An antibody Fv against a bacterial N-acetyltransferase domain-containing protein

The antibody covered a surface of this bacterial N-acetyltransferase domain-containing protein made of helices, loops and short stretches of strand, where nonpolar side chains lay among charged ones. All structures and binding effects here came from computation, not measurement.

Target sequence: MTAVIECRAAQPADGPAYRRYVAECGAAGLPLYQVAQFDPDQWLQDLLAHAAGERLPPDYPPTTTYFALEGEEILATLRLRHGDNPATRQWLGHIGYETRPSRRGEGVARTLLGWLQRHVLSEPVLISCDEANPASLKVIAAAGGQWLDRRYHAGDRCWVNFYQIQPHPARQQGAADSQP

Starting design: VH: DVQLQESGPSLVKPSQTLSLTCSVTGDSIEWHSWSWIRKFPGNRLEYMGYVDNQGKTNYNPSLKSRISITRDTSKNQYYLDLNSVTTEDTATYYCANMLRFYWGQGTLVTVSA VL: DIVLTQSPATLSVTPGNSVSLSCRASQSVRVYLHWYQQKSHESPRLLIKYMLLRGSGIPSRFRGRGRGTRFRLSINSVETEDFGMYFCQQSESNNYTFGGGTKLEIK

Residues are numbered sequentially along each chain, and the antibody's are marked VH or VL. Each round altered the reference, the best design so far.

Round 1. VL Y50→M changed a CDR-L2 tyrosine that rested on target V35. The computed result was tighter binding, and the variant became the reference. Methionine reached target L32 and W43 as well as V35, probably because its flexible chain followed this nonpolar patch better than a rigid ring. Farther off, VH gained contacts with target A154, G155 and D156, while VH E30 lost P86 and R89.

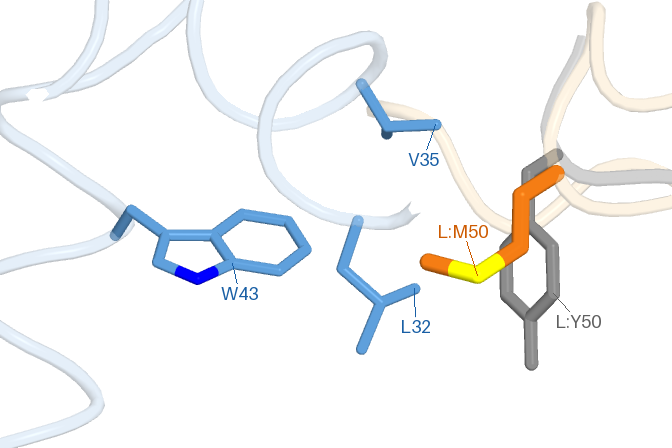
VL Y50→M beside target L32, V35 and W43, with the old side chain gray, the new one orange and target residues blue. Only one of the repeated predictions is pictured each time, with dashes for its possible hydrogen bonds; the text follows the consensus of the predictions, so the two can differ.

Round 2. VH D52→E lengthened a CDR-H2 aspartate that only grazed target D59. Predicted binding stayed about level, and the reference stood. Glutamate put its negative charge near that of D59, an unpromising pairing that apparently cost little.

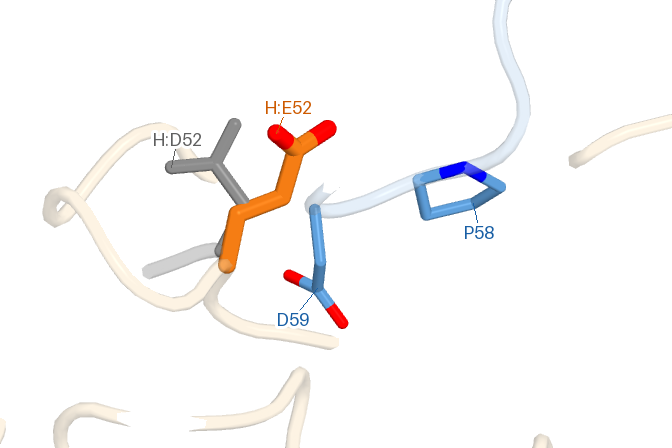
VH D52→E with target P58 and D59.

Round 3. VH S33→I replaced a CDR-H1 serine that hydrogen-bonded to target D59 through both backbone and side chain. Against the reference, the variant was a far weaker predicted binder. No reliable pose emerged, so its contacts are unknown, but isoleucine is bulkier and has no hydroxyl to offer a carboxylate.

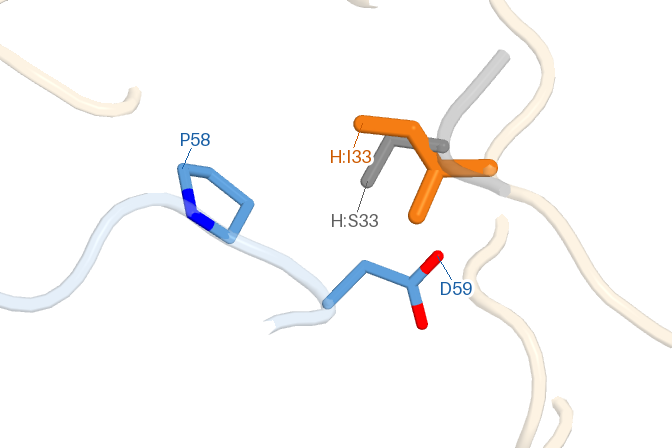
VH S33→I with target P58 and D59.

Round 4. VH S33→V + VH D52→G changed the same serine and the aspartate that brushed target D59. Computed binding was far weaker, again without a trustworthy pose. The missing hydroxyl was a plausible cause, although glycine could also have loosened CDR-H2.

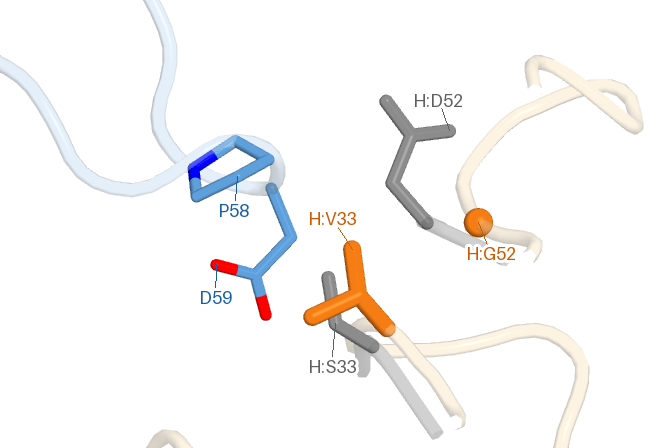
VH S33→V + VH D52→G with target P58 and D59.

Round 5. VL M50→L + VL M51→W replaced two CDR-L2 methionines, the first lying against target L32, V35 and W43, the second against F38. Predicted binding went down. Tryptophan kept F38, but leucine held only V35. Its shorter reach may explain the loss, though neither change was tried alone.

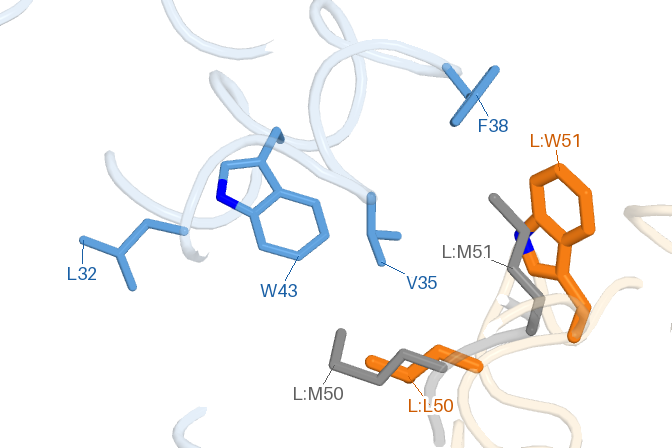
VL M50→L + VL M51→W with target L32, V35, F38 and W43.

Round 6. VL L53→F enlarged a CDR-L2 leucine that sat against target P31, Q34 and V35. This variant was modelled as a weaker binder than the reference. Phenylalanine kept Q34 and V35 but lost P31, and neighbouring VL L52 lost V35. A flat ring probably fitted this helix less snugly.

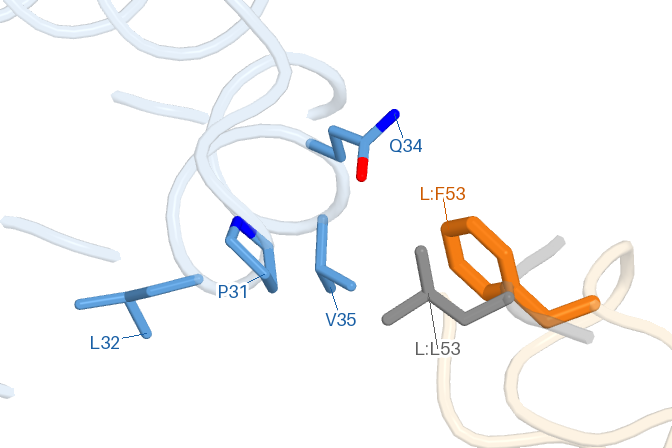
VL L53→F with target P31, L32, Q34 and V35.

Round 7. VH S33→Y put an aromatic residue in place of the serine bonded to target D59. The computation gave far weaker binding and no dependable pose. Tyrosine has a hydroxyl, but carries it much farther from the backbone, suggesting that size and placement mattered too.

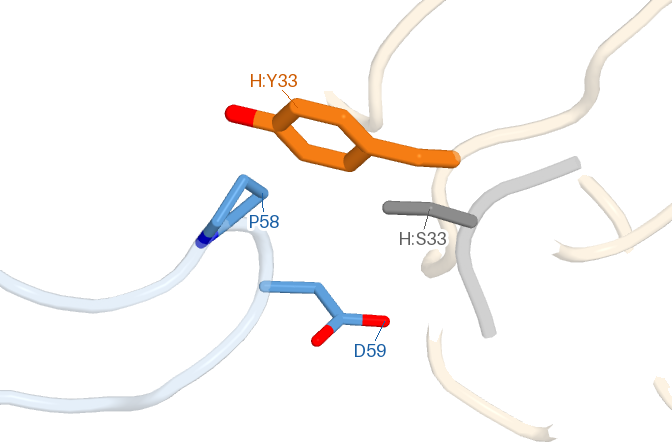
VH S33→Y with target P58 and D59.

Round 8. VH Y102→F + VL L52→I changed a CDR-H3 tyrosine that touched target G155 and hydrogen-bonded to its backbone, and a CDR-L2 leucine lying on V35 and F38. Predicted binding went up, and both changes entered the reference. Phenylalanine still touched G155, while isoleucine met Q34 and V35. VH D27 gained hydrogen bonds to the target backbone at A154 and G155, perhaps replacing the lost hydroxyl's bond, and VH W31 reached target H153. Neither change could be credited separately.

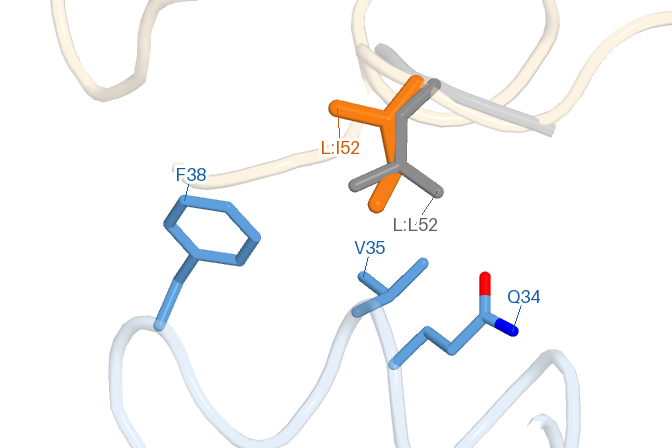
VL L52→I with target Q34, V35 and F38.

Round 9. VL I52→P replaced the isoleucine resting on target Q34 and V35. Compared with the reference, the variant was expected to bind far more weakly. Proline touched only F38, and VH W31 lost its hydrogen bond to target Q90 and its contact with H153. Proline's constrained backbone may have reshaped CDR-L2 and shifted the whole Fv.

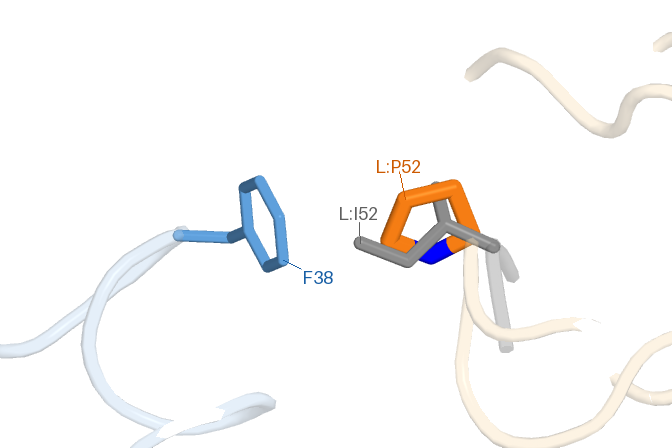
VL I52→P with target F38, the old binder overlaid on the new pose.

Round 10. VH H32→W + VL I52→Q changed a CDR-H1 histidine lying against target W91 and the isoleucine on Q34 and V35. Weaker binding was computed for the pair. Tryptophan kept W91, but glutamine merely skimmed Q34, and VL M50 and L53 lost target W43 and P31, respectively. A polar amide probably suited this largely nonpolar patch poorly.

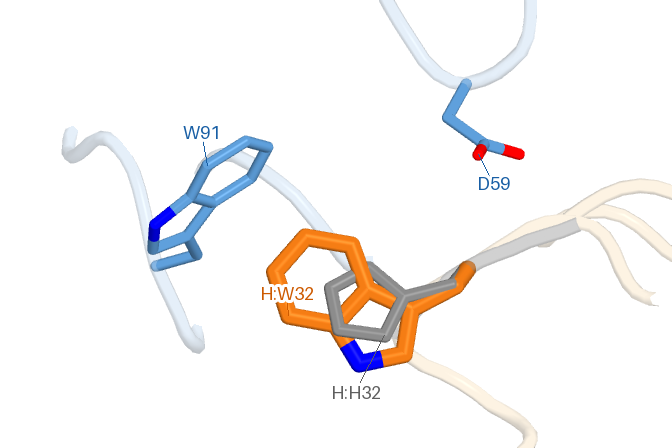
VH H32→W with target D59 and W91.

Round 11. VL L53→V shortened the leucine that now covered target P31 and V35. Predicted binding fell. Valine scarcely reached V35, and VH D27 lost its bonds to target A154 and G155. With phenylalanine also unfavorable, the site seemed to need leucine's particular length and shape.

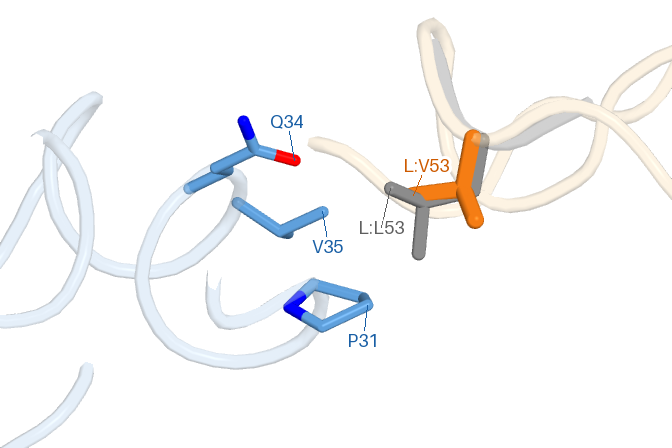
VL L53→V with target P31, Q34 and V35.

Round 12. VH H32→W alone replaced the histidine against target W91. The variant was a roughly equivalent predicted binder, so the reference remained. Tryptophan added contact with target D59, but VH W31 lost its hydrogen bond to Q90, perhaps an even trade. This pointed to VL I52→Q as the likelier liability in round 10.

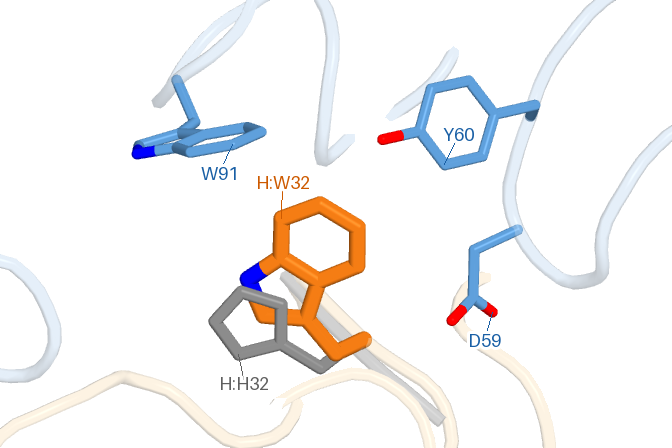
VH H32→W with target D59, Y60 and W91.

Round 13. VH Y50→E + VL Y32→Q replaced a CDR-H2 tyrosine lightly touching target P58 and a CDR-L1 tyrosine lightly touching W43 and D46. Computed binding was far weaker. Neither new residue kept a stable target contact, and VH lost contacts with target H153, A154 and G155. The old contacts were too slight to explain this; either ring may have supported the antibody's loops.

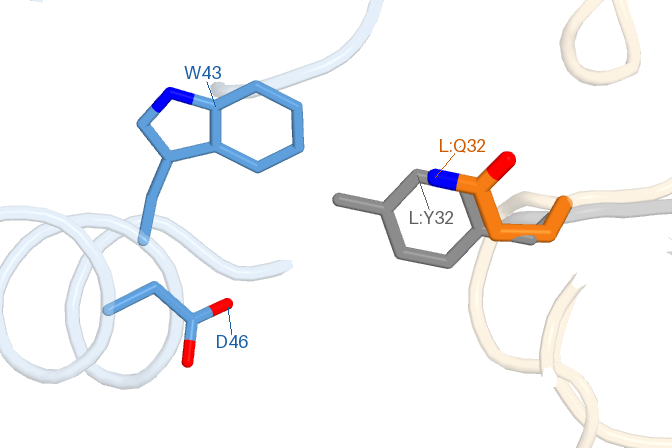
VL Y32→Q with target W43 and D46.

Round 14. VH R100→F replaced a CDR-H3 arginine that lay on target W91 and formed a salt bridge with D156. Predicted binding rose, making this the reference. Phenylalanine nestled against target W91, H153 and G155, and VH W31 and H32 gained hydrogen bonds to W91. Aromatic packing apparently outweighed the loss of both that salt bridge and one between VH D1 and target R157; exposed ion pairs often contribute little.

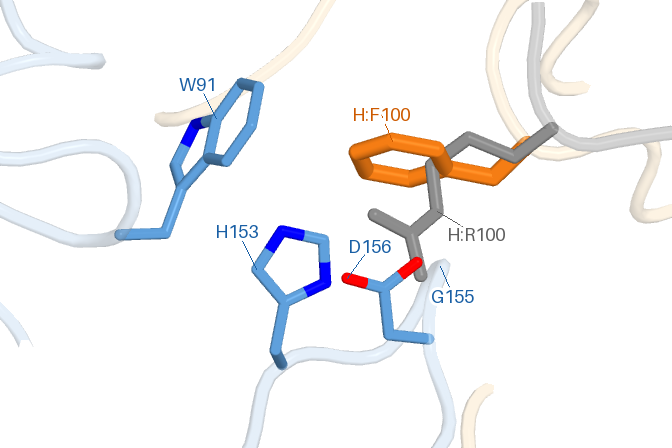
VH R100→F with target W91, H153, G155 and D156.

Round 15. VH S33→K placed a positive charge where serine hydrogen-bonded to target D59. Against the reference, this was a far weaker binder in the model. Lysine formed a salt bridge with D59, but serine's bonds vanished, VH W31 lost target W91 and VH Y50 lost P58. The long chain probably displaced its neighbours despite the complementary charge.

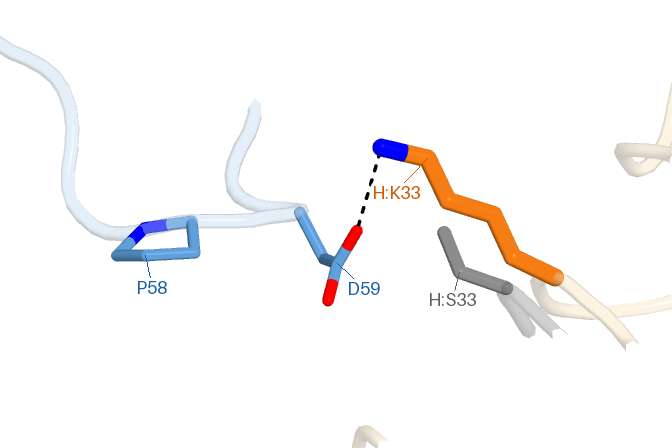
VH S33→K with target P58 and D59.

Round 16. VH W31→D + VL I52→T changed a CDR-H1 tryptophan lying on target Q90 and W91, and the isoleucine now touching Q34, V35 and F38. The computed outcome was weaker binding. Aspartate kept Q90 and a backbone hydrogen bond to W91 but no longer packed against W91, while threonine retained only F38. Both gave up nonpolar surface, so either could have been responsible.

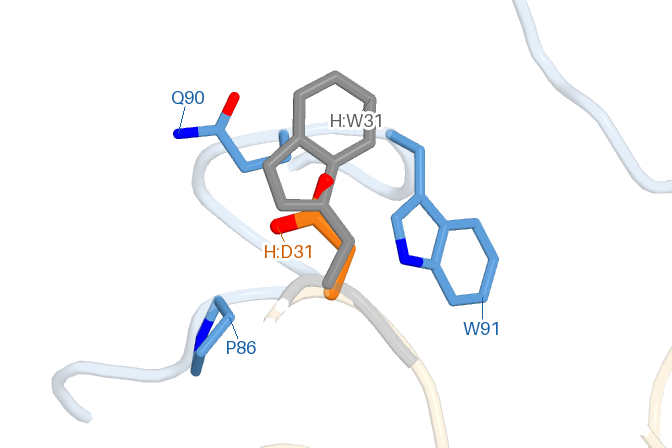
VH W31→D with target P86, Q90 and W91.

The best design was the round 14 reference, carrying VL Y50→M + VL L52→I + VH R100→F + VH Y102→F. It had a confidently modelled interface and was predicted to bind far better than the start.

Final design: VH: DVQLQESGPSLVKPSQTLSLTCSVTGDSIEWHSWSWIRKFPGNRLEYMGYVDNQGKTNYNPSLKSRISITRDTSKNQYYLDLNSVTTEDTATYYCANMLFFFWGQGTLVTVSA VL: DIVLTQSPATLSVTPGNSVSLSCRASQSVRVYLHWYQQKSHESPRLLIKMMILRGSGIPSRFRGRGRGTRFRLSINSVETEDFGMYFCQQSESNNYTFGGGTKLEIK

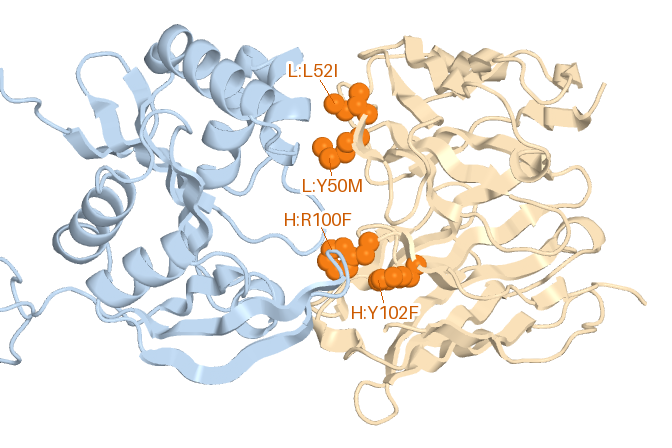
The final complex, with the target pale blue, the binder pale orange and side chains differing from the start as orange spheres.

The predictions favored three features. At target D59, they favored a small hydrogen-bonding serine at VH 33, with VH N53 also bonding to D59 and N85. On the helical patch from target P31 to W43, they favored well-fitted nonpolar side chains: methionine at VL 50, isoleucine at VL 52 and leucine at VL 53, with VL M51 covering F38. Around target W91 and H153 to G155, they favored aromatic packing, most clearly phenylalanine at VH 100, accompanied by VH W31, F102 and either histidine or tryptophan at VH 32.

The predictions argued against larger or nonpolar residues at VH 33, even one offering a salt bridge, and against proline at VL 52 or phenylalanine or valine at VL 53. Less certainly, because these changes came in pairs, they disfavored polar residues at VL 52 and replacing VH Y50 and VL Y32 together.